Target, a secretion system C-terminal sorting domain-containing protein from unclassified Bacteroidota: MIVHPNPASSMLFVKLPGGLNALEIRITDIMGKHIQTISPQAAFSELSFPIQLENGLYFIEALNKTSILARQKIMIVK
Starting binder, a nanobody of 113 residues: DVQLVESGGGLVQPGGSLRLSCAASESIFSVDFMAWYRQGPGEQRELVAVINSGGSTNYADSVKGRFTISRDNAKNMVYLLMSNLRPEDTAVYYCNRDAKDPWGQGTQVTVSS

The two are predicted to dock like this:
């Protein structure tokens, strides 16, 4: 999964590997605590969205109905 | 665990420049993020600058345009070039990887007339 900018401040773009479509993006802290979910109305392979996160390290995950399709570290600095 | 040693701090006048260095005990080639933090007197440690493994950077708003983070993977070094320094930049500066323990001892930067 491509995630940029990374390190990020106010916006993220995600692009899934070819052939994959997700239903939502989930952001957690490094301990796995849920922070934010982005659920557009349709399945996607690319998505841009605003974020308002405190500085630090997080995981970003792309999910379909049944599984985590991709997971990546992101660093927020603002 | 990787040990990190910060150096290059000192006393500098407002408007001055300083270059901090961070020496890593092991390869940082594959480390996702290297970062500089700072902690002022009576304050919590705050993130200042980040560089990812591919060289992409970002900065806290308070230092954008004045500070530059860089890395030299061959030497296992991370740098922070600080310019146009202000009294509010006075802090102990730490480098860290992926925001993980352990932290180094840091290097003191003091900006005073």
């Amino acid at each position: 999964m491509i995630v940029h900018p990374n390190p990020a401040s106010s916006m993220l773009f995600v692009k899934l590997p070819g052939g994959l479509n997700a239903l939502e993006i989930r952001i957690t802290d490094i301990m796995g605590k849920h922070i934010q979910t982005i659920s557009p109305q349709a399945a996607f392979s690319e998505l841009s969205f605003p974020i308002q996160l405190e500085n630090g390290l997080y995981f970003i995950e792309a999910l379909n109905k049944t599984s985590i399709l991709a997971r990546q570290k992101i660093m927020i600095v603002k | 665990d990787v040990q990190l040693v910060e150096s290059g701090g000192g006393l500098v006048q407002p408007g001055g420049s300083l270059r901090l260095s961070c020496a890593a005990s092991e390869s940082i080639f594959s480390v996702d993020f290297m970062a500089w933090y700072r902690q002022g007197p009576g304050e919590q440690r705050e993130l200042v600058a980040v560089i990812n493994s591919g060289g992409s950077t970002n900065y806290a708003d308070s230092v954008k345009g004045r500070f530059t983070i860089s890395r030299d993977n061959a030497k296992n070094m991370v740098y922070l070039l600080m310019s146009n320094l202000r009294p509010e930049d006075t802090a102990v500066y730490y480098c860290n990887r992926d925001a993980k323990d352990p932290w180094g001892q840091g290097t003191q930067v003091t900006v005073s007339s």

Residues are numbered sequentially along each chain as shown, not by an antibody scheme. The sequence given for the target may be one domain of a longer protein. Every structure and every outcome here is computed; no binding has been measured.

The site on the target combines strand residues Gly56, Leu57 and Lys73 to Val77 with loop residues Asn6, Pro7, Asn55 and Lys78. It is largely nonpolar, with one prominent positive charge at Lys73. In the starting design, CDR1 supplies Asp32, which forms a salt bridge with Lys73, and Phe33, which rests against Asn6, Leu57, Lys73, Ile74 and Met75. From CDR2, Val50 contacts Pro7, Met75 and Val77, while the side chains of Asn52 and Asn58 hydrogen-bond to the backbone of Asn6 and Pro7 respectively. Framework residue Leu47 covers Met75 and Val77, and Asp98 in CDR3 forms a second salt bridge with Lys73. This design is the first incumbent, and each mutant below is compared with the incumbent of its moment.

The first mutant carries two substitutions, valine 50 to tyrosine in CDR2 and aspartate 98 to glutamine in CDR3. It is predicted to impair binding severely, and the incumbent stands. Val50 is a compact nonpolar contact for Pro7, Met75 and Val77, and Asp98 pairs with Lys73. The model cannot place the mutant reliably, so its new contacts cannot be read. A plausible reason is that tyrosine is much bulkier than valine and glutamine has no charge to offer the lysine, but the two effects are not separated.

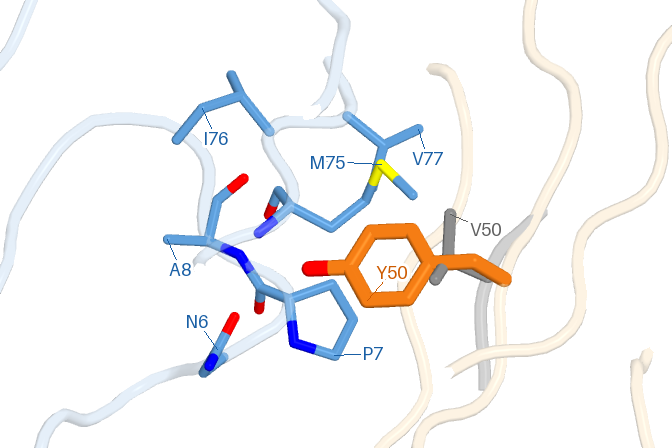
Valine 50 to tyrosine, laid onto the earlier design's pose near target residues Pro7, Met75 and Val77, with the old side chain gray, the new one orange and the target blue. These views use one predicted model apiece and draw its polar contacts as dashes; the text goes by what most predictions agree on, which may be fewer bonds.

The next mutant changes neighbors in CDR1: aspartate 32 to glycine and phenylalanine 33 to arginine. Predicted binding is far weaker, and the incumbent is retained. The pair gives up an acid that bonds to Lys73 and an aromatic ring set among Leu57, Ile74 and Met75, and no dependable pose replaces them. Arginine probably suits this place poorly because it brings positive charge toward Lys73.

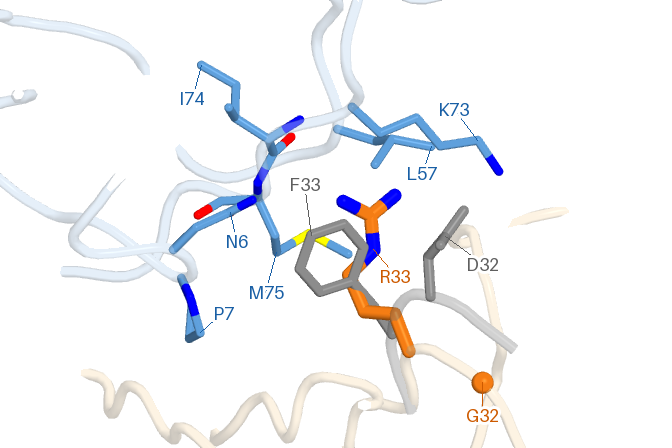
Aspartate 32 to glycine and phenylalanine 33 to arginine, laid onto the earlier design's pose beside target residues Leu57, Lys73, Ile74 and Met75.

Another mutant combines aspartate 32 to asparagine with serine 56 to aspartate in CDR2. It underperforms in silico by a wide margin, so the incumbent does not change. Asparagine is close to aspartate in size but neutral, so it cannot form the salt bridge with Lys73, which may be what hurts. Ser56 makes only light contact with Asn6 and Pro7 to begin with. The mutant's own pose is too uncertain to show what either new residue does.

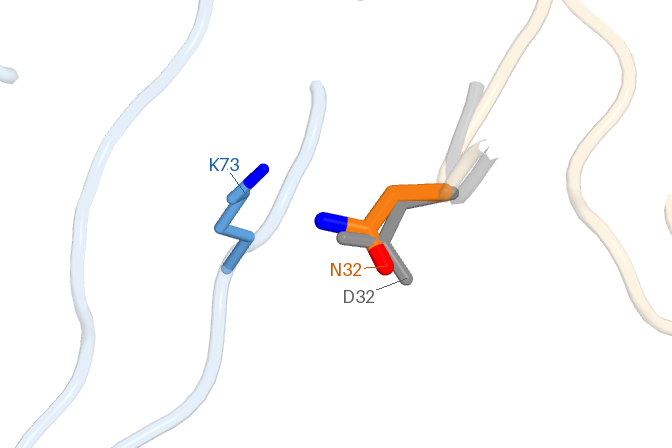
Aspartate 32 to asparagine, laid onto the earlier design's pose near target residue Lys73.

CDR1 changes again with aspartate 32 to glutamate and phenylalanine 33 to methionine. This mutant is expected to hurt binding badly, and it is not carried forward. Glutamate keeps the negative charge, and methionine keeps a nonpolar side chain, yet the model loses its reliable placement. The likeliest inference is that general character is not enough here: glutamate is longer than aspartate, and methionine lacks an aromatic ring. Which of the two matters more is unresolved.

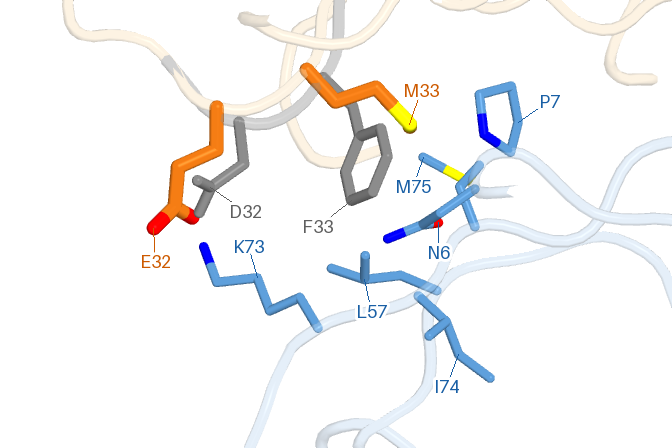
Phenylalanine 33 to methionine and aspartate 32 to glutamate, laid onto the earlier design's pose near target residues Leu57, Lys73 and Met75.

In CDR2, serine 56 to valine is paired with tyrosine 59 to tryptophan. The result is a predicted loss, plain but not drastic, and the incumbent holds. Here the pose is readable. Val56 gains a fuller contact with Pro7, as a nonpolar side chain might, while Trp59 touches Val77 and Lys78 as lightly as Tyr59 did. Elsewhere, Asn58 loses its hydrogen bond to the backbone of Pro7. That loss accompanies the weaker prediction, but the contacts do not establish it as the cause.

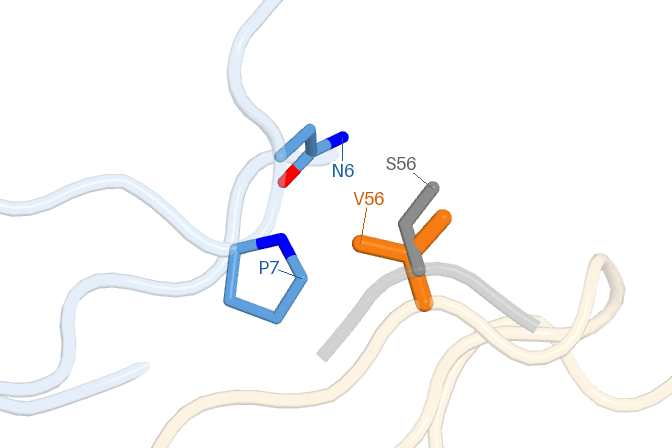
Serine 56 to valine near target residues Asn6 and Pro7.

Two adjacent CDR2 positions change next, threonine 57 to serine and asparagine 58 to glycine. The mutant outperforms the incumbent in silico and replaces it. Ser57 grazes Pro7 much as Thr57 did. Gly58, having no side chain, gives up the hydrogen bond to the Pro7 backbone and keeps only slight contact with Pro7 and Val77. The contacts therefore do not explain the gain. They do suggest that the Asn58 hydrogen bond is dispensable, at least alongside Ser57.

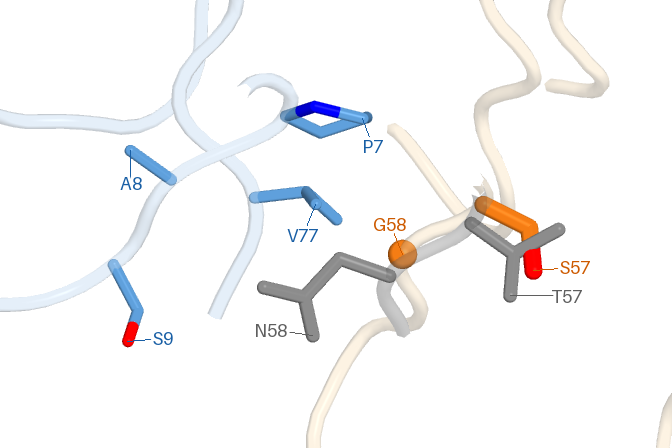
Asparagine 58 to glycine and threonine 57 to serine near target residues Pro7 and Val77.

On this new incumbent, aspartate 32 to asparagine is tried with glycine 58 to asparagine. Predicted binding is much weaker, and the incumbent survives. The second substitution merely restores the residue of the starting design, which is modelled confidently with asparagine there. Suspicion thus falls on position 32, where neutral asparagine again cannot pair with Lys73. The inference is reasonable rather than proven, since the pose is unreliable and the background now includes Ser57.

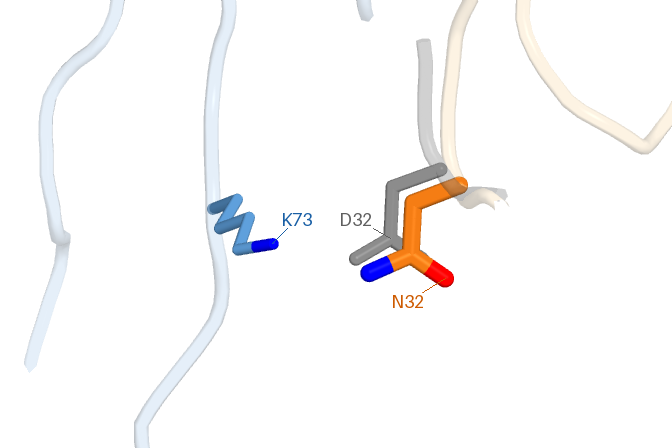
Aspartate 32 to asparagine, laid onto the earlier design's pose near target residue Lys73.

Two nonpolar contacts are altered together in the following mutant: phenylalanine 33 to isoleucine and valine 50 to isoleucine. A large predicted loss follows, and neither substitution is kept. Phe33 spans Asn6, Leu57, Lys73, Ile74 and Met75, while Val50 sits against Pro7, Met75 and Val77. Isoleucine is nonpolar at both places, so polarity is not the problem. The missing aromatic ring at 33 is a likely contributor, though the slightly larger side chain at 50 cannot be cleared.

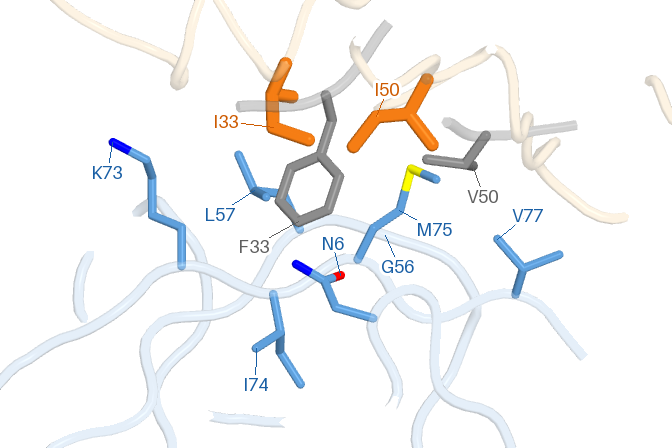
Phenylalanine 33 to isoleucine and valine 50 to isoleucine near target residues Leu57, Ile74, Met75 and Val77.

Serine 56 to aspartate returns, now with alanine 99 to valine in CDR3. Predicted binding is essentially unchanged, and the incumbent keeps its place. Asp56 makes the same light contact with Asn6 and Pro7 as Ser56. Val99 swaps a slight touch on Leu57 for one on Ile30, and Asp98 loses its salt bridge with Lys73. That the prediction holds level suggests that this second salt bridge is not essential while Asp32 still pairs with the lysine, although a compensating effect could be hidden.

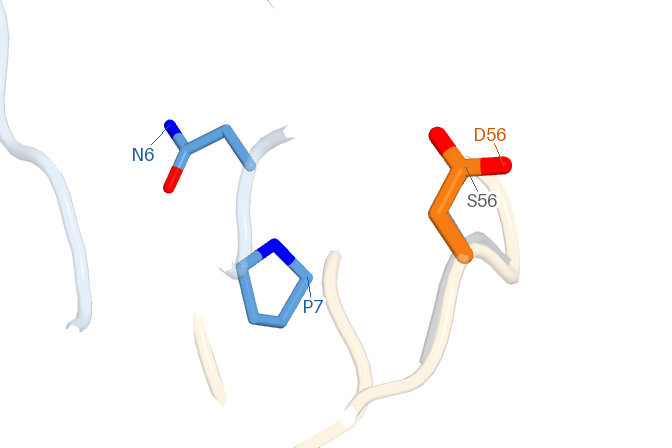
Serine 56 to aspartate near target residues Asn6 and Pro7.

The next pair is phenylalanine 29 to serine in CDR1 and aspartate 98 to glutamate in CDR3. This mutant is predicted to improve binding and becomes the incumbent. Position 29 has no steady contact with the target before or after. Glu98 keeps the salt bridge with Lys73 and adds contact with Leu57, perhaps because its side chain is longer than aspartate's. Leu47 loses its contact with Met75 in exchange. The CDR3 change offers the more visible explanation, but no mutant tests it alone, so the credit remains shared.

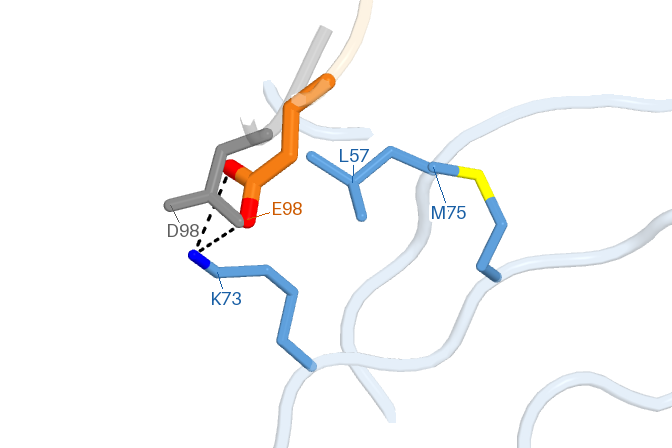
Aspartate 98 to glutamate near target residues Leu57, Lys73 and Met75.

CDR2 is revisited with glycine 58 to leucine and tyrosine 59 to phenylalanine. The pair is predicted to impair binding, and the incumbent remains. Leu58 makes far more contact than glycine, reaching Pro7, Ala8, Ser9 and Val77. Phe59, which lacks tyrosine's hydroxyl, still grazes Val77 but no longer touches Lys78. Extra nonpolar contact at position 58 evidently does not guarantee a better prediction, and the contacts do not show what outweighs it.

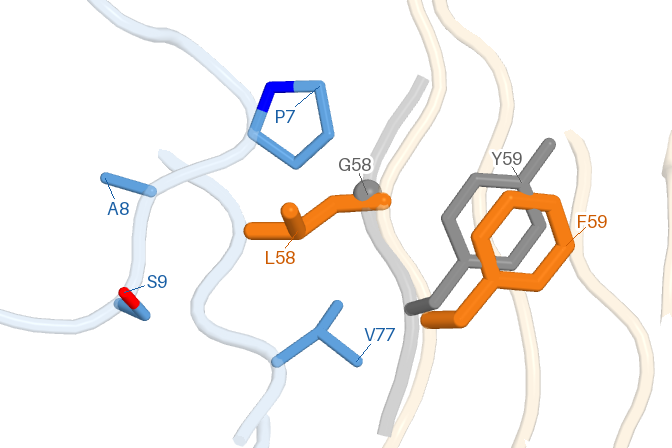
Glycine 58 to leucine and tyrosine 59 to phenylalanine near target residues Pro7, Ala8, Ser9 and Val77.

Another mutant joins phenylalanine 33 to valine with glycine 58 to methionine. It falls far behind the incumbent in silico and is set aside. Valine is nonpolar but much smaller than phenylalanine, so it probably cannot fill the space among Leu57, Ile74 and Met75. Methionine places a long side chain where glycine has none. With no trustworthy pose, the damage cannot be divided between them.

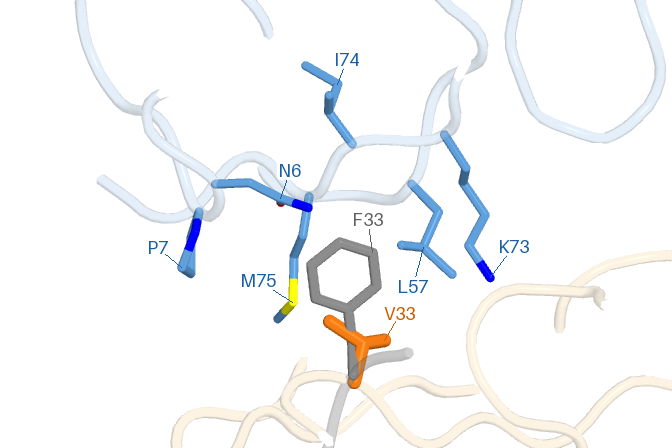
Phenylalanine 33 to valine near target residues Asn6, Leu57, Lys73, Ile74 and Met75.

Asparagine 52 to tyrosine is next, combined with glycine 58 to asparagine, both in CDR2. Predicted binding drops sharply, and the incumbent is unchanged. Asn52 uses its side chain to hydrogen-bond to the backbone of Asn6. Tyrosine replaces that small amide with a large ring, which may no longer fit the same role. Asparagine 58 is again the starting residue, so position 52 is the stronger suspect, though the uncertain pose leaves this unconfirmed.

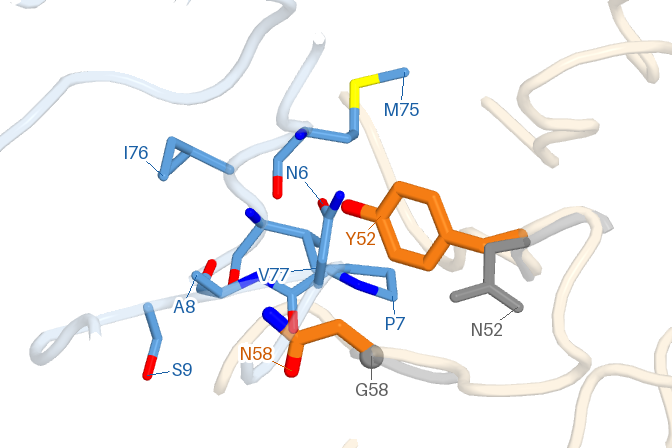
Asparagine 52 to tyrosine and glycine 58 to asparagine, laid onto the earlier design's pose near target residues Asn6, Pro7 and Val77.

Phenylalanine 33 to leucine is then joined by serine 56 to leucine. The mutant is expected to bind much more weakly, and the incumbent stays in place. Leucine at 33 is nonpolar and fairly large, yet it is not aromatic, which may be why it cannot stand in for phenylalanine against Leu57, Ile74 and Met75. At 56, it puts a greasy side chain where serine only brushes Asn6 and Pro7. The model offers no secure placement from which to separate the two.

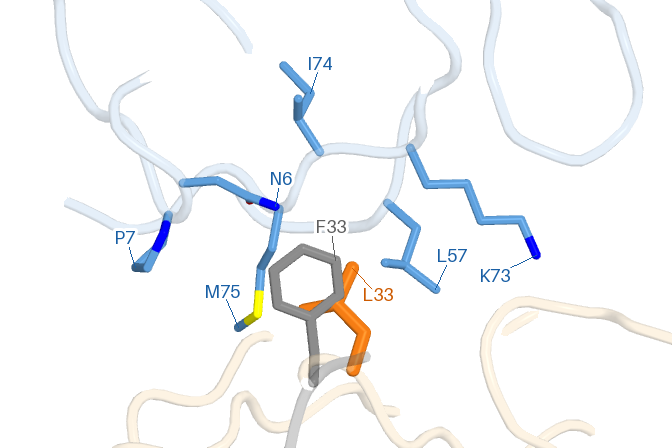
Phenylalanine 33 to leucine near target residues Leu57, Lys73, Ile74 and Met75.

Position 52 changes again, asparagine to histidine, together with glycine 58 to alanine. This too is a large predicted loss, leaving the incumbent as before. Histidine is polar, but its ring is bulkier than asparagine's amide and may not preserve the hydrogen bond to the Asn6 backbone. Alanine adds only a methyl group at 58. The placement is unreliable, so a contribution from either change remains possible.

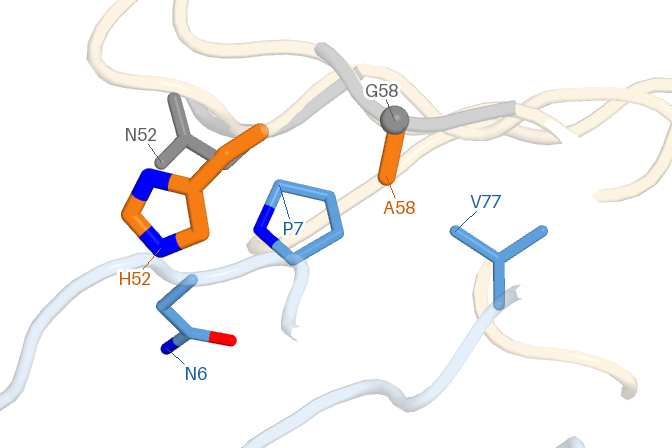
Asparagine 52 to histidine and glycine 58 to alanine, laid onto the earlier design's pose near target residues Asn6, Pro7 and Val77.

Serine 56 to aspartate appears once more, this time with alanine 99 to glycine. The mutant is predicted to bind more strongly than the incumbent and takes over from it. Asp56 still makes only light contact with Asn6 and Pro7, and position 99 has no steady contact either way. Leu47 regains Met75, a favorable nonpolar contact. Against that, binder Lys100 now lies near target Lys73, where like charges should repel, and Asp61 loses its contact with Lys78. These mixed changes do not clearly account for the gain.

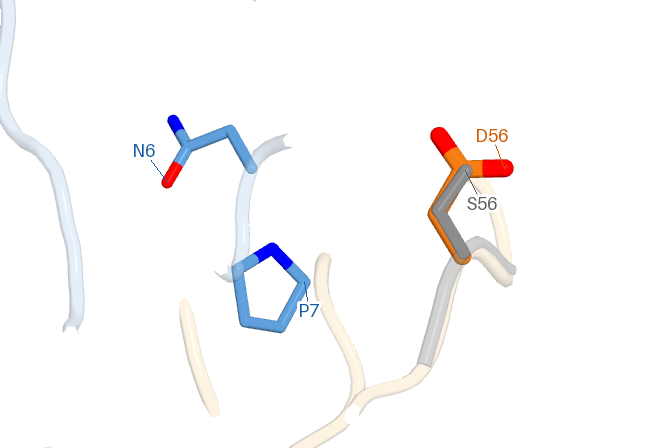
Serine 56 to aspartate near target residues Asn6 and Pro7.

With that design as incumbent, aspartate 32 to threonine is paired with tyrosine 59 to phenylalanine. Predicted binding is weaker, plainly though not drastically, and the incumbent holds. Thr32 is neutral, so the salt bridge with Lys73 gives way to a slight touch, a likely reason for the loss. Phe59 keeps tyrosine's light contacts with Val77 and Lys78, but its own effect is not isolated.

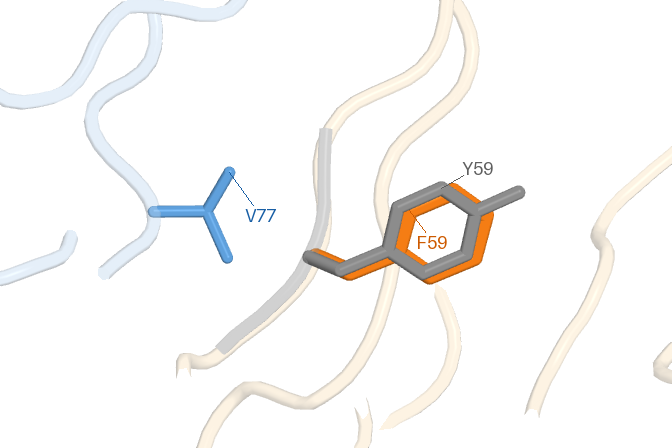
Tyrosine 59 to phenylalanine near target residue Val77.

The next mutant has aspartate 32 to serine and serine 57 to isoleucine. It is predicted to impair binding severely, and the incumbent is kept. Serine, like threonine, is polar but uncharged and cannot form a salt bridge with Lys73. Isoleucine 57 puts a bulkier nonpolar side chain where serine only skims Pro7. The pose is not dependable, so the share owed to each is unknown.

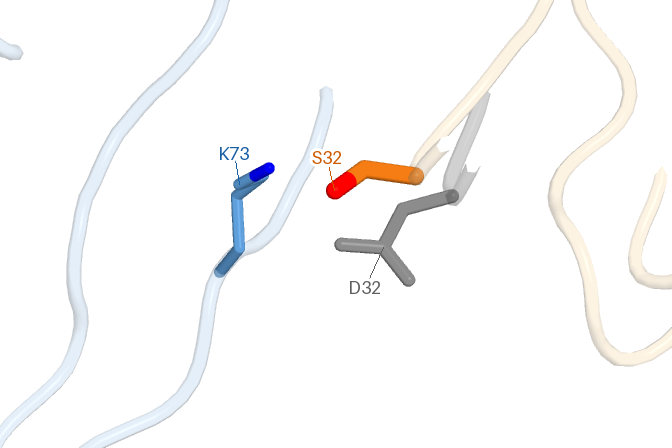
Aspartate 32 to serine, laid onto the earlier design's pose near target residue Lys73.

A further mutant combines aspartate 56 to threonine with glutamate 98 to tryptophan. It does far worse than the incumbent in silico, and neither substitution is adopted. Glu98 both contacts Leu57 and forms a salt bridge with Lys73. Tryptophan could offer nonpolar surface to the leucine but no charge to the lysine, which may explain part of the loss. Threonine also removes the acid at 56, and no reliable pose shows how the two changes combine.

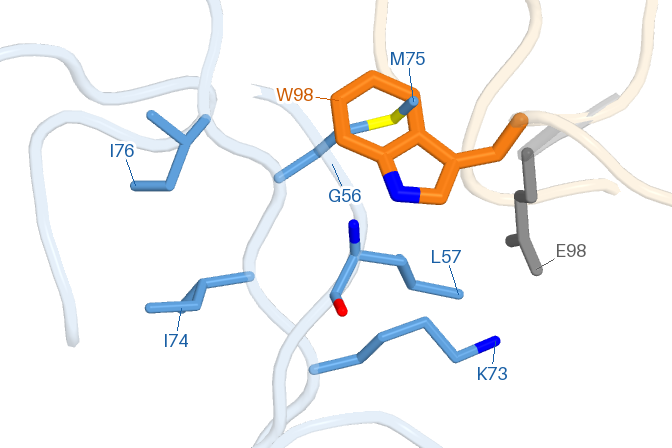
Glutamate 98 to tryptophan, laid onto the earlier design's pose near target residues Leu57, Lys73 and Met75.

No later mutant displaces the design carrying aspartate 56 and glycine 99, which is therefore the best overall. It differs from the starting design at six positions: Ser29, Asp56, Ser57, Gly58, Glu98 and Gly99. Its predicted binding is far stronger than that of the starting design, and its interface is modelled with confidence.

Final binder: DVQLVESGGGLVQPGGSLRLSCAASESISSVDFMAWYRQGPGEQRELVAVINSGGDSGYADSVKGRFTISRDNAKNMVYLLMSNLRPEDTAVYYCNREGKDPWGQGTQVTVSS

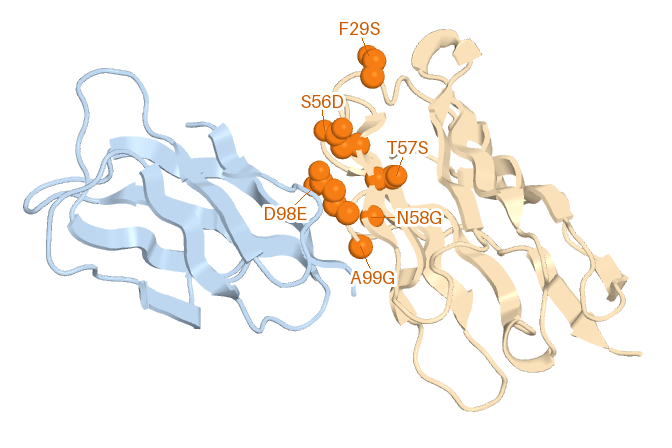
The whole final complex, with the target pale blue, the binder pale orange and the side chains that differ from the starting design shown as orange spheres.

The predictions favor a binder that meets this target with a nonpolar surface and a well-placed negative charge. Position 33 calls for phenylalanine against Leu57, Ile74 and Met75: arginine, methionine, isoleucine, valine and leucine all accompany large predicted losses, though always with a partner substitution. Position 50 appears to favor compact valine, with tyrosine and isoleucine both appearing in poor mutants, and Leu47 adds nonpolar cover over Met75 and Val77.

Lys73 wants an acid opposite it. Aspartate at 32 is the best supported choice, since glycine, asparagine, threonine and serine all coincide with losses. Glutamate there does too, although phenylalanine 33 is lost in the same mutant. At 98, glutamate is favored because it can reach both Lys73 and Leu57, while glutamine and tryptophan appear only in much weaker mutants. Position 52 favors asparagine, whose side chain bonds to the Asn6 backbone; the rings of tyrosine and histidine are best avoided.

The edge of CDR2 is less clear. Glycine at 58 is part of an improved pair, and larger side chains bring no predicted benefit there, even when leucine adds contacts. Aspartate at 56 ranges from neutral to favorable except beside asparagine 32, while valine, leucine and threonine occur only in weaker mutants. Tyrosine 59 is prudently left alone, though its replacements are never tested singly. The benefits of Ser29, Ser57 and Gly99 likewise remain unseparated from their partners. Above all, the predictions favor keeping the Asp32, Phe33, Val50 and Asn52 core intact and adjusting the residues around it.